# Refining a minibinder against a Parcubacteria methyltransferase

The target is a methylated-DNA--[protein]-cysteine S-methyltransferase from the Parcubacteria group, or possibly one domain of it.

Target sequence: MDKDKNFFQKVYEVVKKIPAGKVATYQQVATIVSTPRAAQAVGWALRALSENQLAVVPWQRVINSKGMISIENLKAPKEYQAKLLKDEGVEVRLVENNYFIDLKKYLWDPHTN

Starting binder: MSEKRKKELRKKAKLMFKLLMQKRPNASLETVLDDIEEIYKRKLDEEELRFMKEVVEELYNNQ

Folding the sequences together gives this model.
Amino acid sequence: MDKDKNFFQKVYEVVKKIPAGKVATYQQVATIVSTPRAAQAVGWALRALSENQLAVVPWQRVINSKGMISIENLKAPKEYQAKLLKDEGVEVRLVENNYFIDLKKYLWDPHTN
Amino acid sequence: MSEKRKKELRKKAKLMFKLLMQKRPNASLETVLDDIEEIYKRKLDEEELRFMKEVVEELYNNQ
Repeated sequence: MDKDKNFFQKVYEVVKKIPAGKVATYQQVATIVSTPRAAQAVGWALRALSENQLAVVPWQRVINSKGMISIENLKAPKEYQAKLLKDEGVEVRLVENNYFIDLKKYLWDPHTN
Repeated sequence: MSEKRKKELRKKAKLMFKLLMQKRPNASLETVLDDIEEIYKRKLDEEELRFMKEVVEELYNNQ
């Protein structure tokens, strides 16, 4: 039964639903998978992605609650995540060596369509 | 540059090359090298960046 799906697979399934040009926070993903205190574990799940999974799971669309790209996401440098988001039409601002996305503009609303 | 560091940079170059080509399989070498510079120019010194670009160019020409 699907009770046996591990937490990591549930995270990947939710992340695949984030539309191109939108972002979600680690906390939002944790809440959707019904483990709301597990935002850090969402980061661990994304860091565990294999090279082949990096091609099909849109891990780049997950950022922290400050709207910032964080190192918890990365087998690759944060500049690569910024590049992927820019390629999707997301505005990314560099402030003091950190990359920020305006959550009011880009946060995914999973209840629309 | 130490051999340990070269091994680390080759590993990073191979992964990044794979990821970039998966996203844009028809990208020119010039485009791929520009992407490498954008991604790494704030993280690598001049010698390291040159080495990474050389590895990426080799990978591109051997695919």

All structures and outcomes here come from computed predictions, not from measurements.

The 63-residue binder lays two helices against the target. On helix 1, L15, M16 and L19 cover a surface formed by target E51, L54, K75 and Y80, while K18 pairs with target E51 and K23 rests against target L84. On helix 2, I39, Y40 and K43 gather around target P77, and D35 and E38 form salt bridges with target K83 and K86, respectively.

Each variant mutates the template, meaning the best binder so far, and is compared with it.

## 1. L15->F/E38->K

Predicted binding is weaker with L15->F/E38->K. On helix 1, the phenylalanine trades target E51 for L54 and A76, keeping K75. On helix 2, the charge reversal removes the salt bridge to target K86. That loss plausibly outweighs the new packing, though the mutations are not separated.

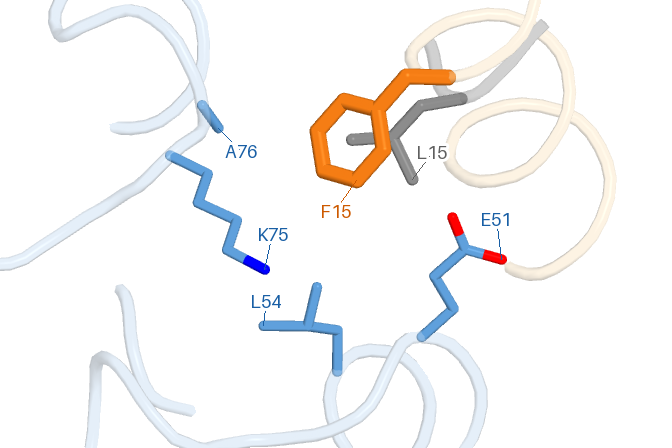
L15->F beside target E51, L54, K75 and A76, with the old side chain gray, the new one orange and target residues blue. The close-ups each come from a single predicted structure, whose polar contacts are dashed; the text counts only contacts that most of the models share.

## 2. L15->T/K43->R

L15->T/K43->R is computed to be favorable and becomes the template. The smaller threonine only grazes target E51 and K75. The arginine keeps lysine's contacts with target P77 and E79 and adds a salt bridge to E79. Its broad guanidinium group suits a carboxylate, making it the likelier source of the gain.

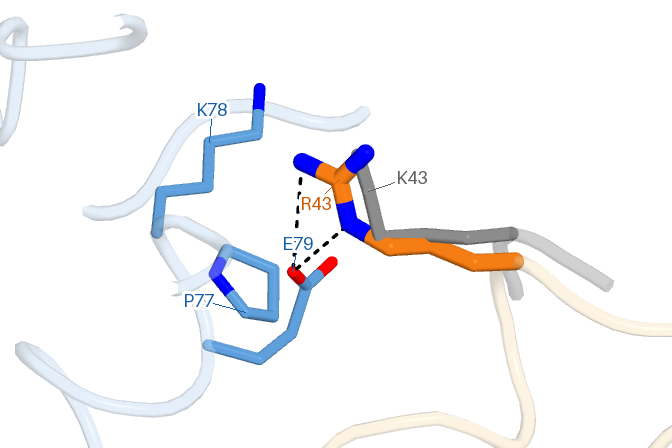
K43->R with target P77, K78 and E79.

## 3. K18->H/E38->A

With K18->H/E38->A, predicted binding weakens. Histidine, shorter than lysine and mostly neutral, still touches target E51 but forms no salt bridge. Alanine gives up both the bridge to target K86 and the packing against K83. Each helix loses a charge pair, and either loss could matter.

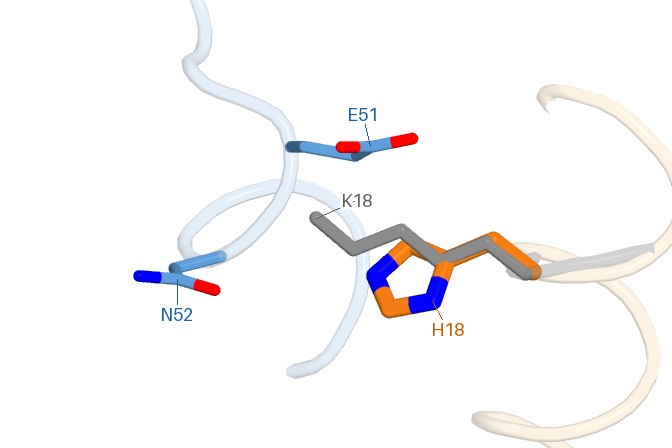
K18->H near target E51 and N52.

## 4. M16->F/R43->I

M16->F/R43->I is computed to be strongly unfavorable. The phenylalanine adds target P77 to its A76 and Y80 contacts, while binder I39 loses that proline, perhaps through crowding. Isoleucine at 43 still lies against target P77 and E79 but cannot pair with the acid. A new bridge from binder R42 to target E79 apparently does not compensate.

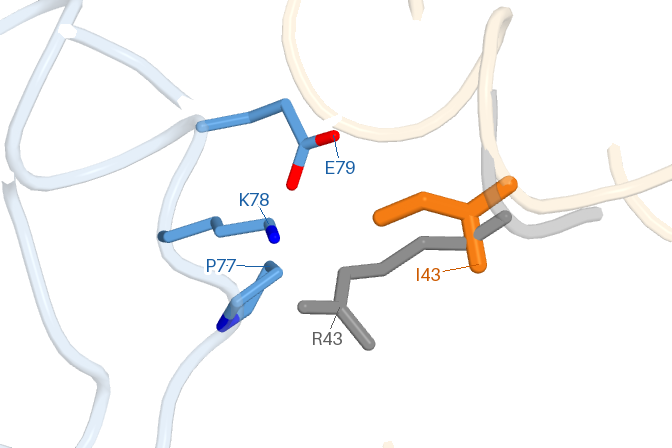
R43->I alongside target P77, K78 and E79.

## 5. T15->D/R43->W

T15->D/R43->W gives weaker predicted binding. The aspartate meets target K75 without forming a salt bridge. Tryptophan leaves target P77 and replaces the bridge to E79 with a hydrogen bond. Binder R42 again pairs with that acid, suggesting that a neighboring charge is an imperfect substitute for R43.

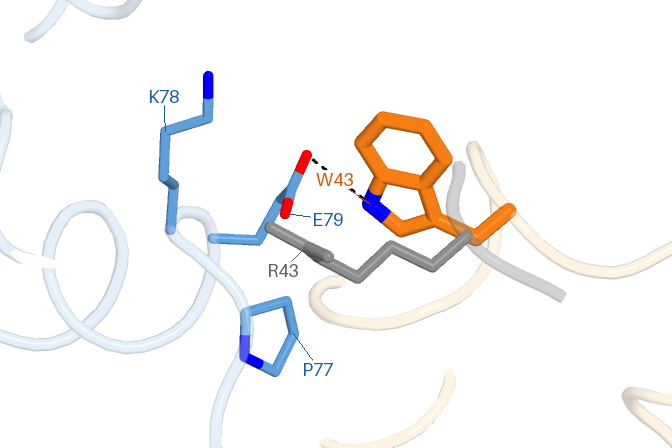
R43->W with target P77, K78 and E79.

## 6. K18->R/K23->R

Predicted binding is stronger with K18->R/K23->R, and both helix 1 mutations are carried forward. Position 18 keeps its salt bridge to target E51. At 23, arginine retains the contact with target L84 and adds hydrogen bonds to target Q60 and the L54 backbone. Its longer reach and extra donors probably explain the gain, although R18 may contribute.

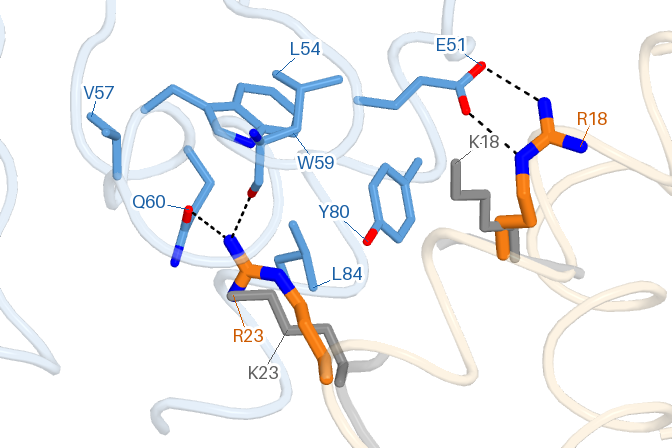
K23->R and K18->R among target residues including E51, L54, Q60 and L84.

## 7. R23->I/D35->E

Predicted binding becomes much weaker with R23->I/D35->E. The isoleucine side chain cannot donate arginine's hydrogen bonds and only brushes target Y80 and L84. On helix 2, the longer acid preserves the bridge to target K83, but binder E38 loses its contacts with target K83 and K86, so even this conservative exchange may carry a cost.

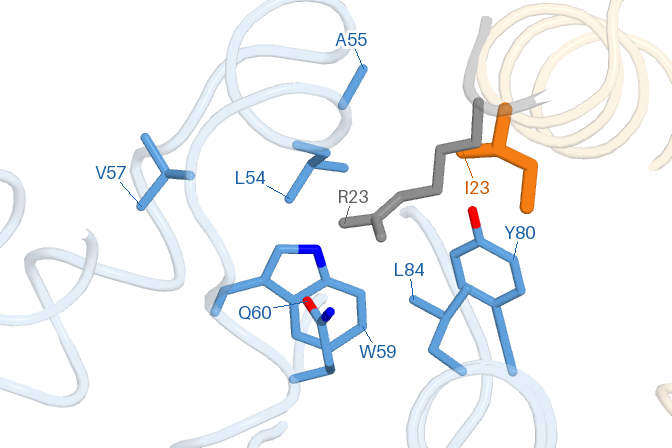
R23->I near target L54, Q60, Y80 and L84.

## 8. R23->Q/I39->G

R23->Q/I39->G is computed to be highly unfavorable. The binder cannot be placed reliably, so any explanation rests on the template. Glutamine may be too short to reach target L54 and Q60. Glycine removes the side chain that meets target P77, Y80 and K83, and may also loosen helix 2.

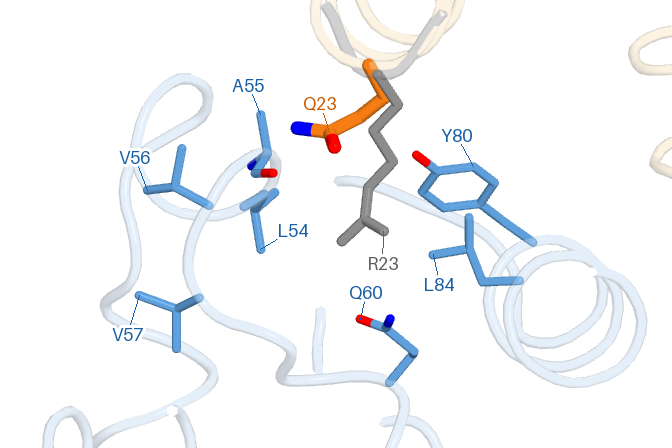
R23->Q laid onto the template's pose, near target L54, Q60, Y80 and L84.

## 9. R23->N/E38->D

R23->N/E38->D makes predicted binding far weaker. Asparagine skims target Y80, K83, L84 and D87 without reproducing arginine's hydrogen bonds. Aspartate keeps the negative charge at 38 yet loses target K83 and K86. At both sites, polarity seems insufficient without length.

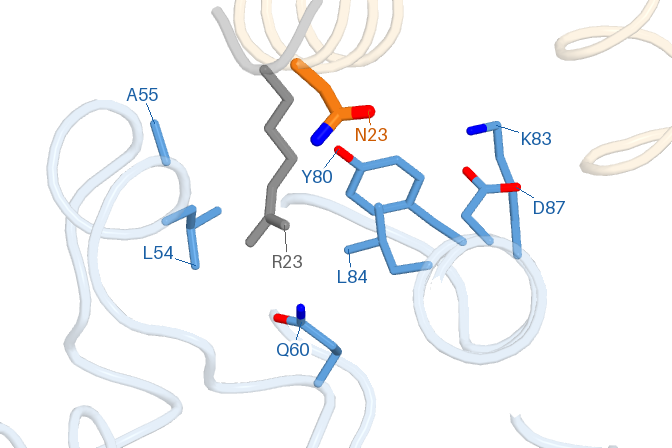
R23->N with target L54, Q60, Y80, K83, L84 and D87.

## 10. R23->W/D35->Y

The aromatic pair R23->W/D35->Y is computed to be very unfavorable. Tryptophan lies against target K83, L84 and D87 instead of bonding to L54 and Q60. Tyrosine touches target K83 but cannot pair with its charge. Binder Q22 also loses target N52 and A55, and binder E38 shifts its bridge from target K86 to K83. Bulk appears to be a poor replacement for these polar contacts.

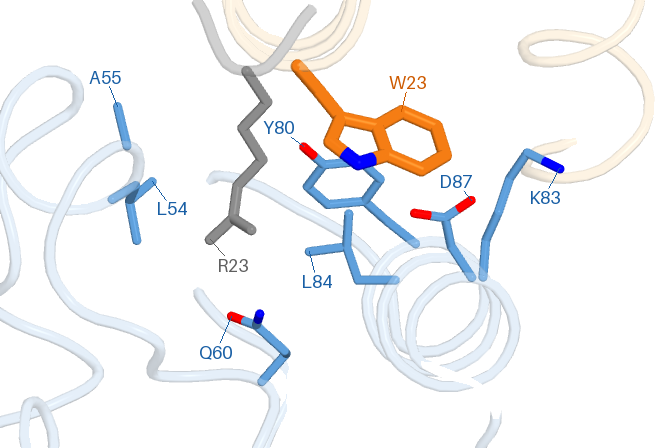
R23->W amid target L54, Q60, K83, L84 and D87.

## 11. L19->I/R43->A

For L19->I/R43->A, predicted binding is much weaker. Isoleucine meets the same target residues as leucine, E51, L54 and Y80, but binder R23 loses its bond to target Q60, perhaps because the altered branching nudges helix 1. Alanine at 43 abandons target P77 and E79, the more obvious loss.

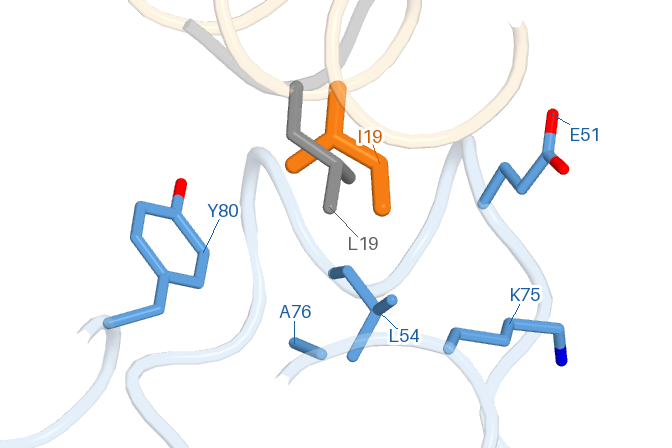
L19->I beside target E51, L54 and Y80.

## 12. R18->Y/Y40->E

R18->Y/Y40->E sharply weakens predicted binding. Neither new side chain settles against the target, so helix 1 loses its bridge to target E51 and helix 2 its aromatic contact with target P77. Binder M16, E38 and I39 also shed contacts, suggesting a disturbance across the interface.

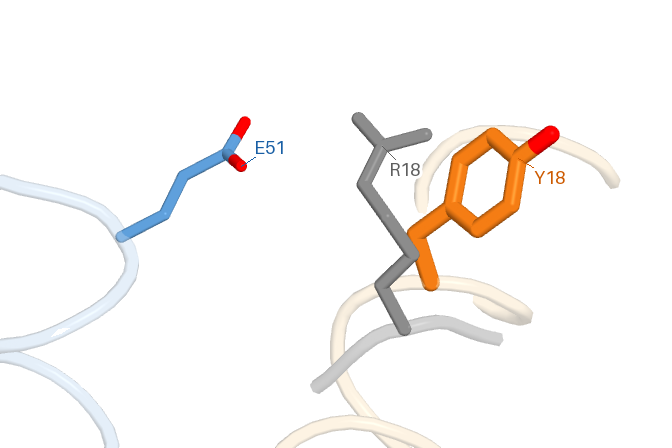
R18->Y with target E51.

## 13. T15->F/E58->D

Predicted binding is essentially unchanged by T15->F/E58->D, so the template stays. Phenylalanine adds target E51 and A76 to threonine's K75 contact, while position 58, on helix 3, has no lasting partner either way. The extra packing brings no evident benefit. Its tolerance here also hints that E38->K was the liability in variant 1.

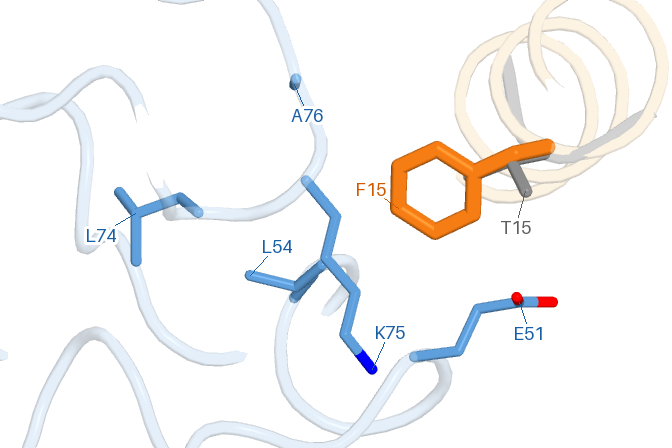
T15->F near target E51, K75 and A76.

## 14. D35->W/R43->D

D35->W/R43->D is computed to be severely unfavorable, and no trustworthy bound arrangement emerges. Judging from the template, tryptophan removes the acid paired with target K83, while aspartate would present a negative charge to target E79, turning attraction into repulsion.

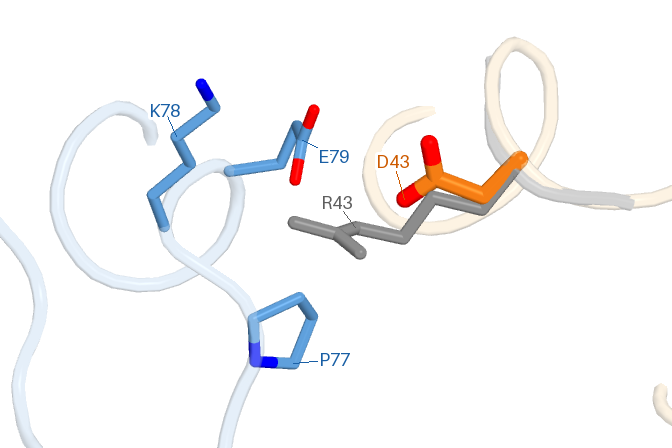
R43->D laid onto the template's pose, beside target P77, K78 and E79.

## 15. R18->V/E38->M

Predicted binding is far weaker with R18->V/E38->M. Valine loses target E51, and methionine preserves the packing against target K83 but not the bridge to K86. Binder Q22 also loses its hydrogen bond to target N52. As in variant 3, removing both charge pairs is the likely cost.

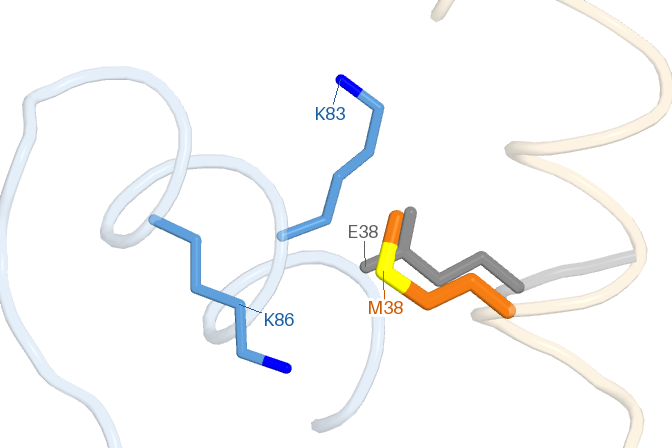
E38->M with target K83 and K86.

## 16. K14->E/Q22->K

K14->E/Q22->K strengthens predicted binding and is kept. Both sites are on helix 1. Position 14 engages the target neither before nor after, and lysine at 22 repeats glutamine's hydrogen bond to target N52 and contact with A55. Binder R23 now also touches target A55, but the contacts do not clearly explain the gain. Longer-range attraction between binder K22 and target E51 is one possibility.

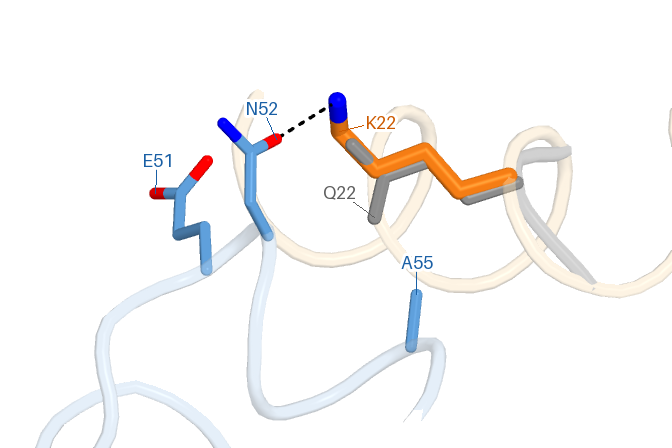
Q22->K near target E51, N52 and A55.

## The resulting design

Variant 16 is the best overall, with far stronger predicted binding than the start. It carries K14->E/L15->T/K18->R/Q22->K/K23->R/K43->R.

Final sequence: MSEKRKKELRKKAETMFRLLMKRRPNASLETVLDDIEEIYKRRLDEEELRFMKEVVEELYNNQ

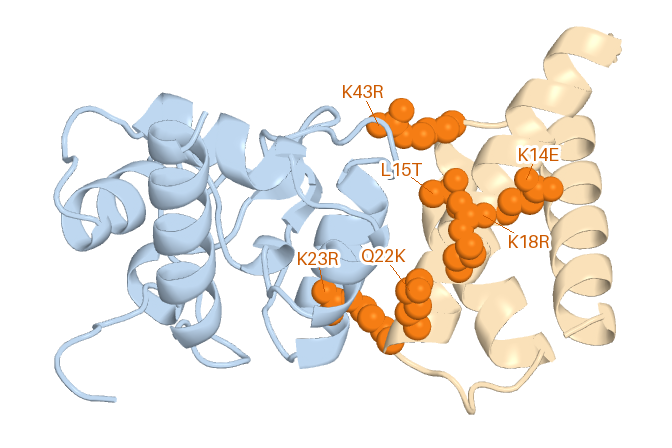
The final complex, with the target pale blue, the binder pale orange and side chains that differ from the start as orange spheres.

## What this target wants

The predictions favor long, charged side chains around a hydrophobic center, although paired mutations leave each residue's share an inference. On helix 1, they favor arginine at 23, reaching target Q60 and the L54 backbone, a positive charge at 18 for target E51, and a hydrogen-bonding residue such as lysine at 22 for target N52. On helix 2, they favor arginine at 43, which bridges target E72 and E79 in the final model, aspartate at 35 for target K83, and glutamate at 38 for target K86.

Between these, binder M16, L19, I39 and Y40 cover target L54, A76, P77 and Y80, and every variant altering one of them has much weaker predicted binding. Position 15 appears more forgiving. The predictions argue against shortening, neutralizing or reversing the charged anchors, and against trading their salt bridges and hydrogen bonds for hydrophobic bulk.